# Mutating a minibinder against pyrrolidone-carboxylate peptidase

The starting design is a helical minibinder of 80 residues, modelled against a bacterial pyrrolidone-carboxylate peptidase.

Target sequence: MRVLVYGFGPYGRFRDNITAKIVKQLPKSDDLKKIVFPVRFNRKQFVQALKRNRPDAVLGLGQSSRQRIEVESSAANRKRAQASHRPKRISTNGPTHRRTTLKIKTGRQAGKSTNAGDYVCNYSMYIMLDHIAREHLRILFAFVHIPHDYDRRKASRFVQRVLRQCRPGAKRSIAS

Starting design: SILAAYREMSEKAREVFRAFLDLLAAKGGKDVVQDLARFFSKRYPKRSRADADALDALMHEMAERGFDGLTAEELERRAR

A model of the two together, with the target as the first chain:
């Protein structure tokens, strides 16, 4: 089925982003749409990606300073554009958290995380999951944080393994 | 602020960041935030989750606002 994979480009003076490199280097496929988003708190860019591409599944990639690849279980309804500011709600009337719906096997290479932060990665997760839920869309969603200093080939292989789980003929769990 | 993110760091992370600032002052830098990320990968590769999150916040601040002119000494003084 159709899969949308996304990562993020530079943010400010941090011009390298491992997720942009991984996304750009993924093998082409008719069933794979690839997007590298600017790092911005921009609801429209995420919602329009869902509307224009109408995927069956979404895999979001973000970079982190953590030690290992981590699969996020949920997005929090909060954003903090600057470290000195108090967090704000992403959605005034939305739940405090929205859970991911695409199951990913972590294996040995990855762990699970319950805290995606409160910056653009978490924001992208919450916005997309919230839109999917409110519009009753049949779209599965997962998000993975990848250490910025992780071996890029190993990270790419992990991402490609996850994408194979989303392909026709693969057995997978669907939450609806 | 950079100071807010620094205050969230453990003493180990603060020590590494201060060492980075000393290196930056002595040698300069072209891509300061990327240099910081590489420096931490080298000096503190197995950082705690809390320090990883604080480092991300610090890098976000530096990427958006820069960090020109602030020395390790000034930062430590202000963090007291």
């Amino acid at each position: 089925m159709r899969v949308l994979v996304y990562g993020f480009g530079p943010y400010g003076r941090f011009r390298d982003n491992i997720t942009a490199k991984i996304v750009k280097q993924l093998p082409k496929s008719d069933d794979l749409k690839k997007i590298v988003f600017p790092v911005r708190f921009n609801r429209k860019q995420f919602v329009q990606a869902l509307k224009r591409n109408r995927p069956d599944a979404v895999l979001g990639l973000g970079q982190s300073s953590r030690q290992r690849i981590e699969v996020e279980s949920s997005a929090a309804n909060r954003k903090r554009a600057q470290a000195s500011h108090r967090p704000k709600r992403i959605s005034t009337n939305g739940p405090t958290h929205r859970r991911t719906t695409l199951k990913i096997k972590t294996g040995r290479q990855a762990g699970k995380s319950t805290n995606a932060g409160d910056y653009v990665c978490n924001y992208s997760m919450y916005i997309m999951l919230d839109h999917i839920a409110r519009e009753h869309l049949r779209i599965l969603f997962a998000f993975v944080h990848i250490p910025h200093d992780y071996d890029r080939r190993k990270a790419s292989r992990f991402v490609q393994r996850v994408l194979r789980q989303c392909r026709p003929g693969a057995k997978r769990s669907i939450a609806s | 602020s950079i100071l807010a993110a620094y205050r969230e760091m453990s003493e180990k992370a603060r020590e590494v960041f201060r060492a980075f600032l000393d290196l930056l002052a002595a040698k300069g830098g072209k891509d300061v935030v990327q240099d910081l990320a590489r420096f931490f990968s080298k000096r503190y590769p197995k950082r705690s989750r809390a320090d990883a999150d604080a480092l991300d916040a610090l890098m976000h601040e530096m990427a958006e606002r820069g960090f020109d002119g602030l020395t390790a000494e000034e930062l430590e003084r202000r963090a007291r």

The binder lays its fourth helix across target Tyr11, Phe14, Ser64, Ser65, Arg66 and Tyr119. Its third helix and adjoining loops meet the target's Arg13 to Asp16 stretch, Gln67 and Asp149. Nothing here was measured: all structures and outcomes are computed predictions.

Each trial mutates the binder and is compared with the current lead, initially the starting design.

## Trial 1: p.Gln34Glu, p.Glu61Phe, p.Ala63Asn

Binder Gln34 touches target Phe14 and Asp16, Glu61 hydrogen-bonds to the target's Ala83 backbone, and Ala63 meets target Tyr11 and Arg13. What happens when all three change?

Predicted binding is greatly reduced, and no reliable pose emerges. A new negative charge near target Asp16 may contribute, but the mutations cannot be separated.

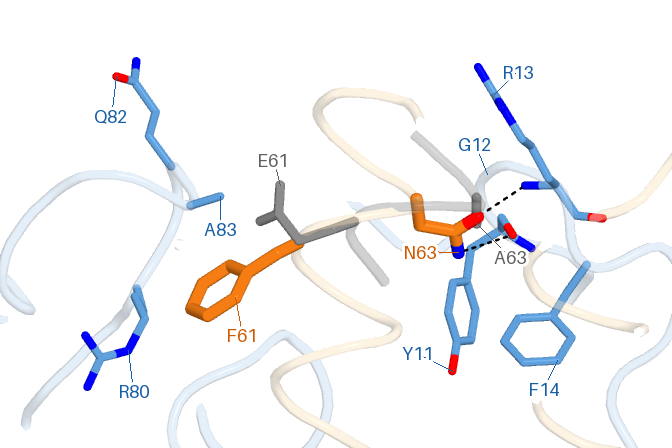
Binder p.Ala63Asn and p.Glu61Phe (old side chains gray, new orange) with target residues in blue, including Tyr11, Arg13 and Ala83. The close-ups each come from a single predicted structure, whose polar contacts are dashed; the text counts only contacts that most of the models share.

## Trial 2: p.Asp56Leu

Binder Asp56 rests on target Ser64 and Ser65, hydrogen-bonding to the latter's side chain and backbone. Can leucine take its place?

The mutation is predicted to be strongly deleterious, leaving the binder's position uncertain. Leucine is similar in size but cannot accept hydrogen bonds, which this site probably requires.

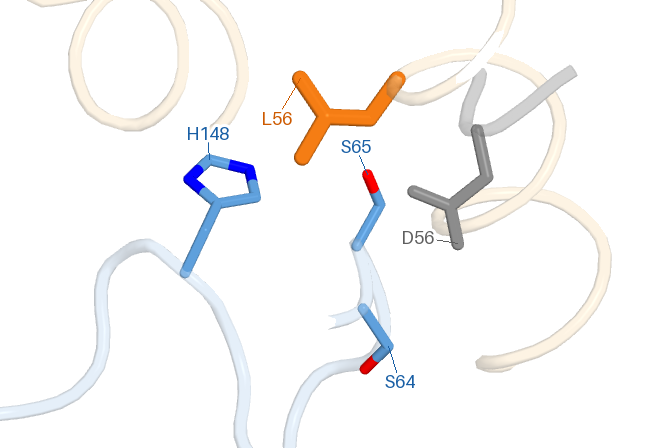
p.Asp56Leu overlaid on the earlier pose, with target Ser64, Ser65 and His148.

## Trial 3: p.Ala52Ser

Binder Ala52 sits against target Ser65 and Arg66. What does an added hydroxyl do?

It is predicted to weaken binding. Ser52 keeps the Arg66 contact and hydrogen-bonds to the target's Ser65 backbone, but that bond may not repay the cost of stripping water from the hydroxyl.

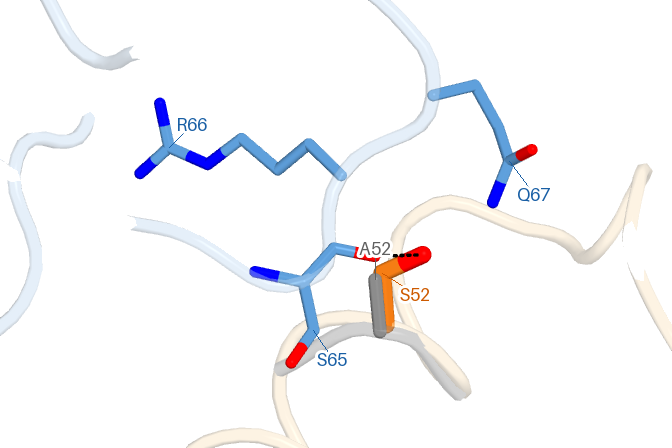
p.Ala52Ser beside target Ser65, Arg66 and Gln67.

## Trial 4: p.Arg47Lys, p.Arg49Glu, p.Glu64Gln

Binder Arg47 bonds to target Ser65 and Asp149. Binder Arg49 lies against target Arg66, salt-bridges Glu70 and bonds to the Asn115 backbone, while binder Glu64 grazes target Tyr11 and Tyr119. How does redistributing charge play out?

This is a far poorer predicted binder, without a dependable pose. Turning the Glu70 salt bridge into a repulsion is one plausible cause among three changes.

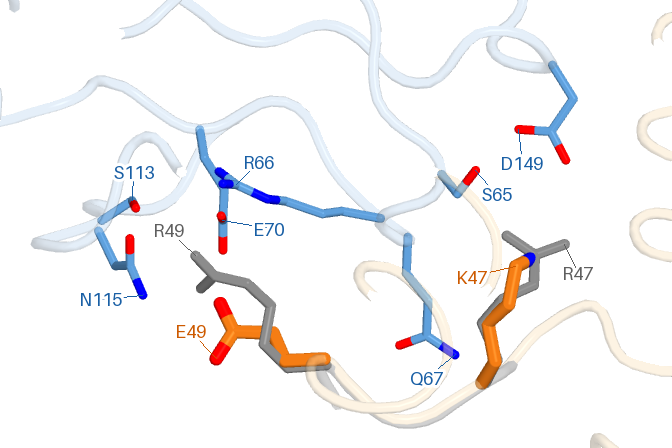
p.Arg49Glu and p.Arg47Lys overlaid on the earlier pose, with target Arg66, Glu70 and Asp149.

## Trial 5: p.Asp56Ser, p.His60Met, p.Ala63His

Binder Asp56 holds target Ser65, while His60 and Ala63 lean on target Tyr11, His60 also reaching Tyr119. Does this face accept new side chains?

By the model, the variant is much less likely to bind, and its placement is unresolved. Serine may be too short to replace aspartate, though either partner mutation could be responsible.

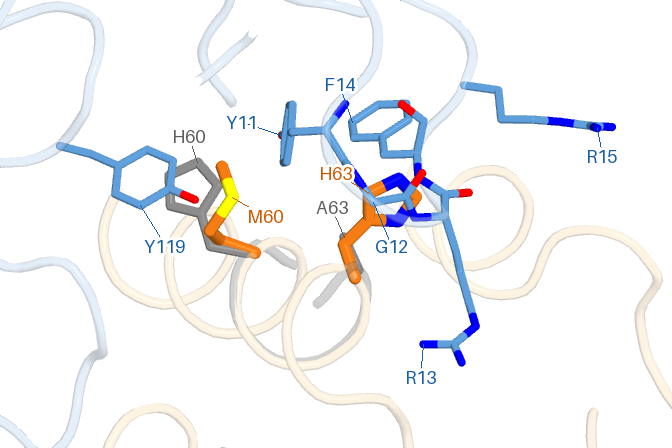
p.Ala63His and p.His60Met overlaid on the earlier pose, with target Tyr11, Phe14 and Tyr119.

## Trial 6: p.Ala4His, p.Ala37Met

Binder Ala4 has no lasting target contact, and Ala37 just brushes target Phe14 and His148. What comes of enlarging both?

The pair is predicted to strengthen binding, and this becomes the current lead. Binder His4 touches target Ala83 and Ser84, bonding to the Ala83 backbone, while Met37 settles against target His148. Longer side chains probably bridge gaps at the rim, though neither is tested alone.

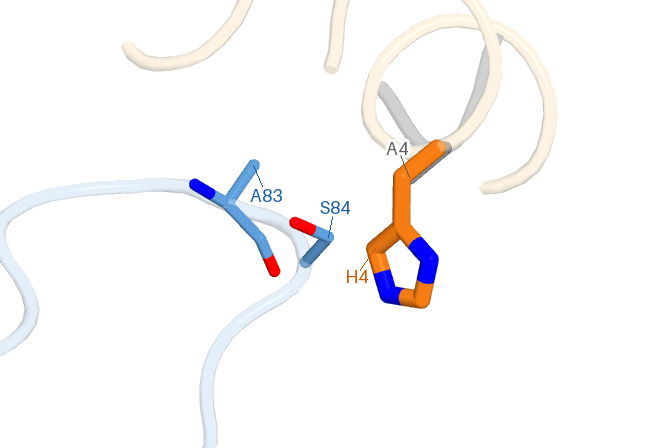
p.Ala4His beside target Ala83 and Ser84.

## Trial 7: p.Asp53Lys

In the current lead, binder Asp53 forms a salt bridge with target Arg66. What if its charge is reversed?

Predicted binding is sharply reduced, with no trustworthy pose. Lysine presumably replaces attraction with repulsion, at a spot where binder Arg49 already brings positive charge close to Arg66.

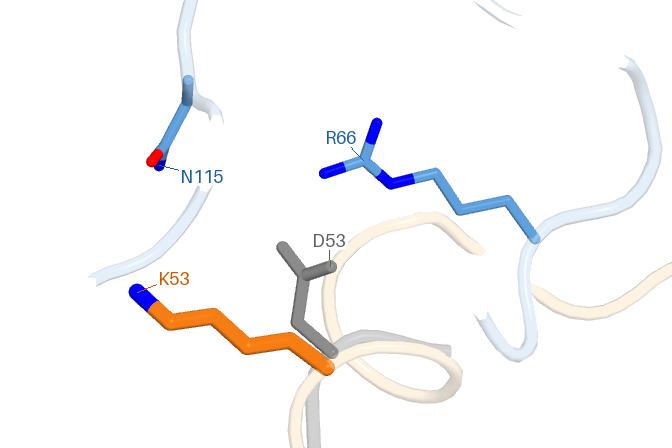
p.Asp53Lys overlaid on the earlier pose, with target Arg66 and Asn115.

## Trial 8: p.Arg49Ser

Binder Arg49 sits near the like-charged target Arg66 while bonding to target Glu70, Ser113 and Asn115. Is a small, neutral residue preferable?

Serine is predicted to weaken binding greatly, and the model cannot place the binder with confidence. Arginine's long reach and polar bonds apparently outweigh the repulsion.

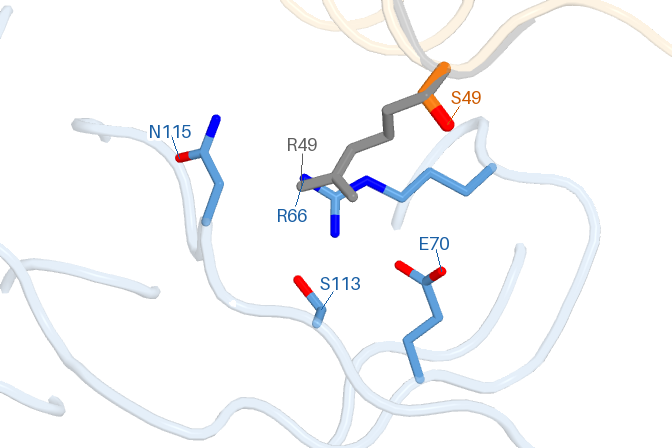
p.Arg49Ser with target Arg66, Glu70, Ser113 and Asn115.

## Trial 9: p.Ala52Ile, p.Arg65Asp

Binder Ala52 nestles against target Ser65 and Arg66, and binder Arg65 rests on target Gln82. How do added bulk and a reversed charge fare together?

They are predicted to be highly deleterious, and no clear pose results. Isoleucine may crowd a close contact, or aspartate may suit the Gln82 loop poorly.

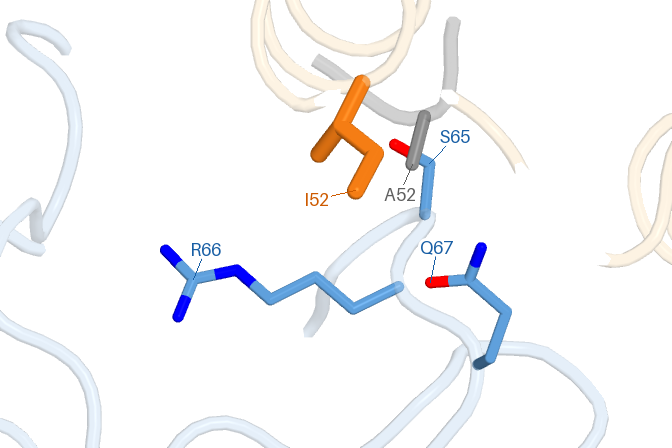
p.Ala52Ile with target Ser65, Arg66 and Gln67.

## Trial 10: p.Glu64Leu

Binder Glu64 now touches and hydrogen-bonds to target Tyr11. What follows from trading it for a hydrocarbon side chain?

Predicted binding is improved, and the current lead takes on Leu64. It contacts target Tyr11, Phe41 and Tyr119, an aromatic cluster that likely prefers a nonpolar partner. Binder Gln34, Pro45 and Glu61 gain hydrogen bonds to target Asp16, Gln67 and Tyr119 respectively, while binder His4 lets go of target Ala83 and Ser84.

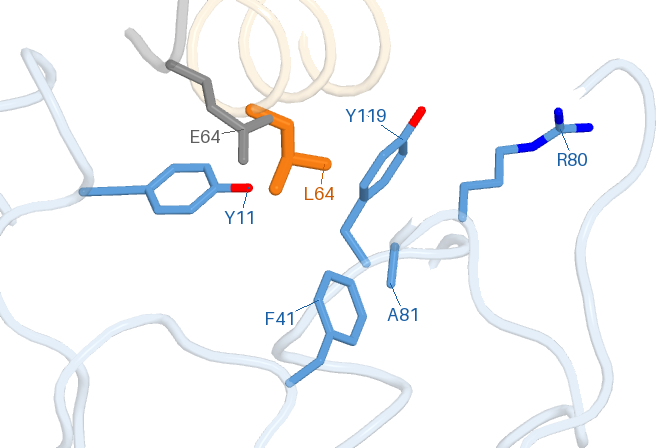
p.Glu64Leu among target Tyr11, Phe41 and Tyr119.

## Trial 11: p.Arg47Lys, p.Leu64Ile

Binder Arg47 bonds to the target's Ser65 backbone, and Leu64 occupies the aromatic cluster. Are close chemical relatives equivalent?

The result is a poorer predicted binder. Binder Lys47 keeps the Ser65 bond, but Ile64 only skims target Tyr11 and Gly12, and the hydrogen bonds just gained by binder Gln34, Pro45 and Glu61 disappear. Looser aromatic packing may explain the decline.

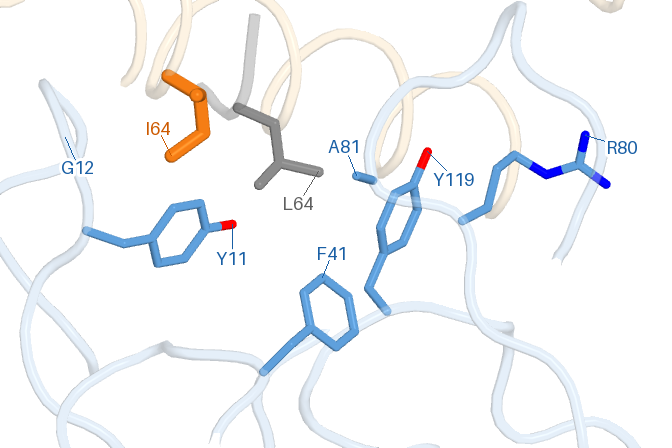
p.Leu64Ile with target Tyr11, Gly12, Phe41 and Tyr119.

## Trial 12: p.Leu64Ile

Binder Leu64 touches target Tyr11, Phe41 and Tyr119. What does isoleucine do there by itself?

It too is predicted to weaken binding. Ile64 retains only Tyr11, and binder Arg65 loses a bond to the target's Arg80 backbone. Branching nearer the backbone probably keeps isoleucine from filling the cluster, so shape matters alongside hydrophobicity.

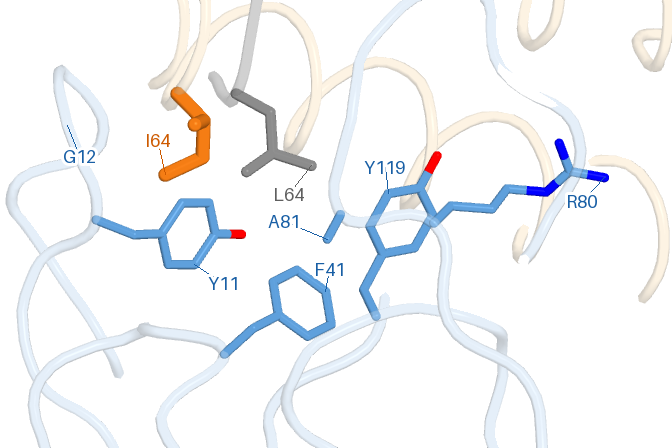
p.Leu64Ile alone, with target Tyr11, Phe41 and Tyr119.

## Trial 13: p.Ser41Tyr, p.Glu61Leu, p.Leu64Met

Binder Ser41 now only grazes target His148 and Asp149, Glu61 hydrogen-bonds to target Tyr119, and Leu64 fills the cluster. What do an aromatic ring and two nonpolar substitutions bring?

The model finds this design far less likely to bind. Binder Tyr41 bonds to target Ser65 and leans on His148 and Asp149. However, binder Leu61 scarcely reaches target Tyr119, and Met64 touches target Tyr11 and Gln82 without Phe41 or Tyr119. These losses may outweigh the gains, or tyrosine may itself fit badly.

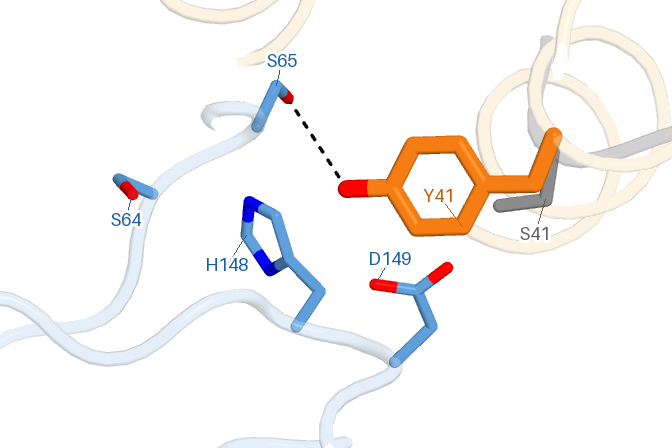
p.Ser41Tyr with target Ser65, His148 and Asp149.

## Trial 14: p.Lys27Arg, p.Leu64Glu, p.Ala79Val

Binder Lys27 and Ala79 have no persistent target contacts, whereas Leu64 sits among the target's aromatic rings. How does restoring glutamate fare alongside two peripheral changes?

The combination is predicted to be deleterious. Binder Arg27 and Val79 remain uninvolved, while Glu64 touches target Tyr11 and bonds to Tyr119 but misses Phe41. Binder His4 regains its earlier contacts, yet Asp53 loses its bridge to target Arg66. Trial 10 points to losing leucine as the likely cause.

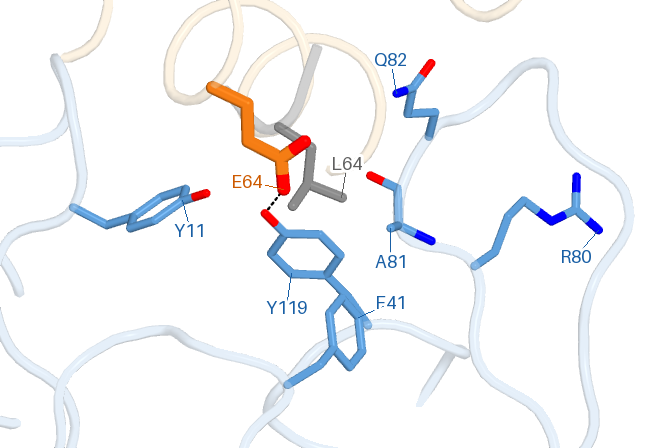
p.Leu64Glu with target Tyr11, Phe41 and Tyr119.

## Trial 15: p.Val33Ile, p.Arg38Met, p.His60Gln

Binder Val33 touches target Phe14, Arg38 has no regular target partner, and His60 rests on target Tyr11 and Tyr119. What is their combined replacement worth?

It yields a better predicted binder, which becomes the current lead. Binder Gln60 keeps both tyrosine contacts, while Ile33 and Met38 make no lasting contact. Binder Asp31 and Gln34 also release target Arg15 and Asp16. The contacts do not explain the gain, and no single mutation can be credited.

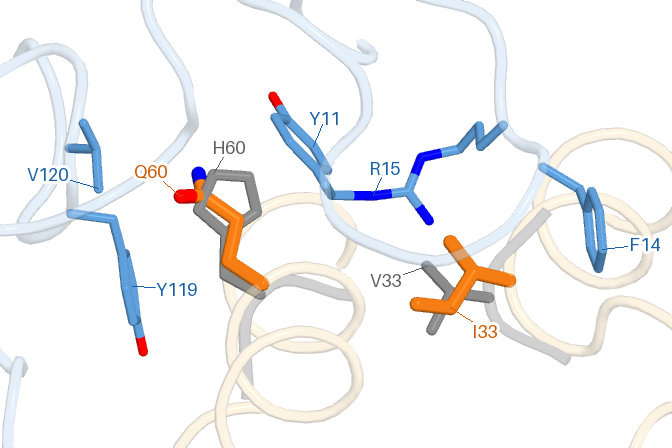
p.His60Gln and p.Val33Ile with target Tyr11, Phe14 and Tyr119.

## Trial 16: p.Asp56Asn, p.Glu61Lys, p.Arg65Glu

Binder Asp56 bonds to target Ser65, Glu61 to target Tyr119, and Arg65 to the target backbone from Arg80 to Gln82. Can these polar contacts accommodate different charges?

Predicted binding is heavily reduced, and the pose is undetermined. Glutamate cannot donate hydrogen bonds to backbone carbonyls as arginine can, but the other mutations may also disrupt bonding.

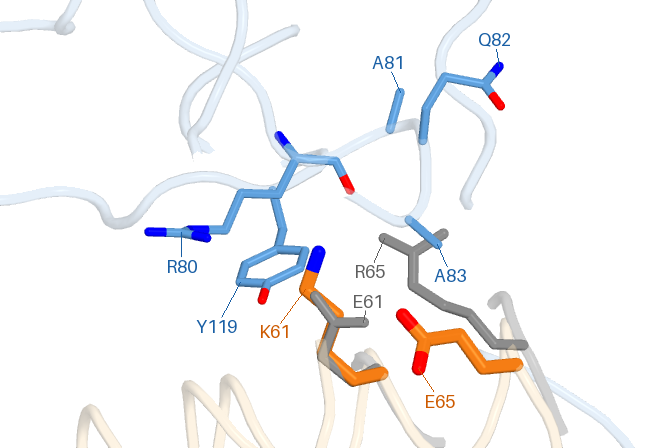
p.Arg65Glu and p.Glu61Lys overlaid on the earlier pose, with target Arg80 to Ala83 and Tyr119.

## Trial 17: p.Lys46Tyr, p.Arg49Leu, p.Asp56Met

Binder Lys46 brushes target Gln67, Arg49 bonds to target Glu70 and Ser113, and Asp56 to target Ser65. What if all three become uncharged and more hydrophobic?

The set is predicted to weaken binding severely, with no credible pose. It probably suffers from removing Arg49 and Asp56, whose separate replacements were each costly.

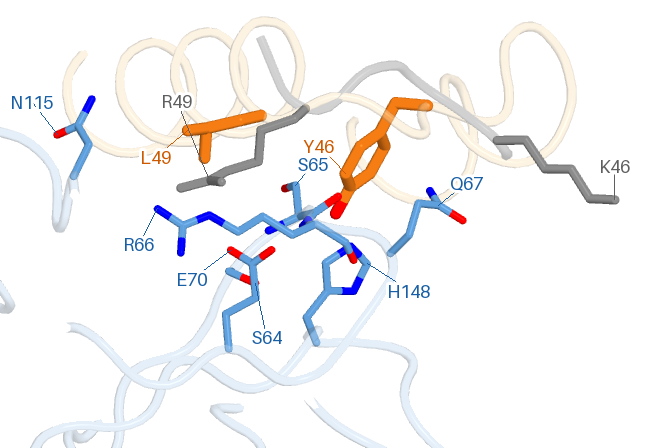
p.Arg49Leu and p.Lys46Tyr overlaid on the earlier pose, with target Arg66, Gln67 and Glu70.

## Trial 18: p.Ile33Lys

Binder Ile33 makes no sustained contact with the target. What does a long, charged side chain do here?

Lysine makes a much poorer predicted binder. It reaches target Phe14 and His148 and hydrogen-bonds to Gln63 and the Asp16 backbone, but the pose shifts. Binder Met59, Met62 and Ala63 move onto target Phe14, while His4 and Ala57 leave target Arg80 and Tyr119. The new contacts may come at the expense of the overall fit.

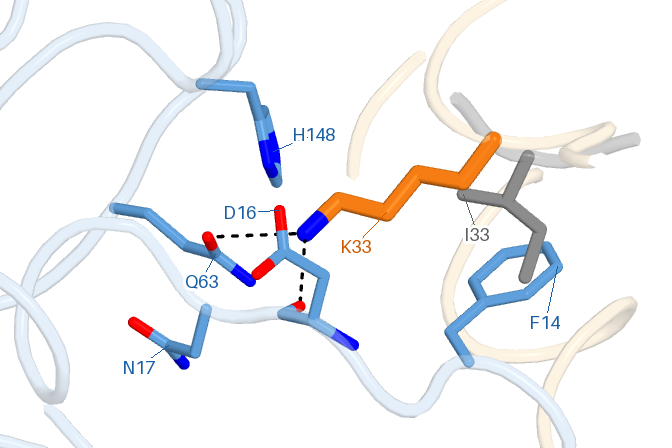
p.Ile33Lys with target Phe14, Asp16, Gln63 and His148, the old binder overlaid on the new pose.

## The resulting design

The best design comes from trial 15 and carries p.Ala4His, p.Val33Ile, p.Ala37Met, p.Arg38Met, p.His60Gln and p.Glu64Leu. It is a far better predicted binder than the start, with a confidently modelled interface.

Final sequence: SILHAYREMSEKAREVFRAFLDLLAAKGGKDVIQDLMMFFSKRYPKRSRADADALDALMQEMALRGFDGLTAEELERRAR

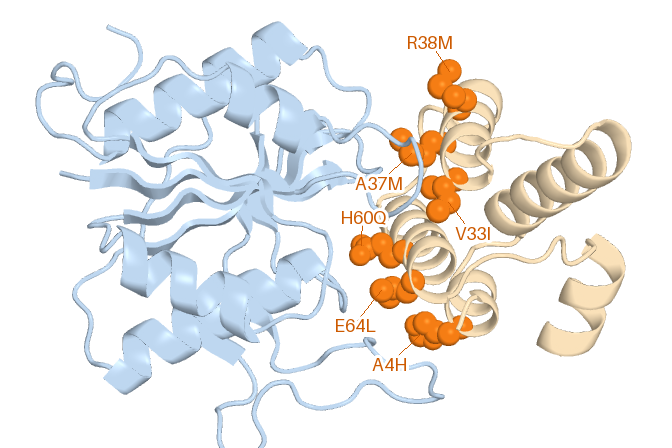
The final complex, with the target pale blue, the binder pale orange and side chains that differ from the start as orange spheres.

## What the target wants

The predictions favor a fourth helix with polar anchors at one end and nonpolar packing at the other. Binder Arg49 supplies a long, positive side chain for target Glu70 and Ser113, Asp53 a negative charge for target Arg66, and Asp56 hydrogen-bond acceptors for target Ser65. Between them, binder position 52 does best as a small alanine. At binder position 64, leucine suits the target's Tyr11, Phe41 and Tyr119 cluster better than isoleucine or glutamate.

Evidence from combined mutations, which is less certain, supports keeping binder Gln60 and Glu61 against target Tyr119 and binder Arg65 along the target's Arg80 to Gln82 backbone. It also supports binder His4 and Met37 at the rim, where they finally touch target Arg80 and His148.

The predictions argue against removing the polar anchors, reversing the charge at binder position 53 or putting lysine at 33. They also caution against judging a mutation by its new hydrogen bonds, since binder Ser52 and Lys33 both add them and both reduce predicted binding.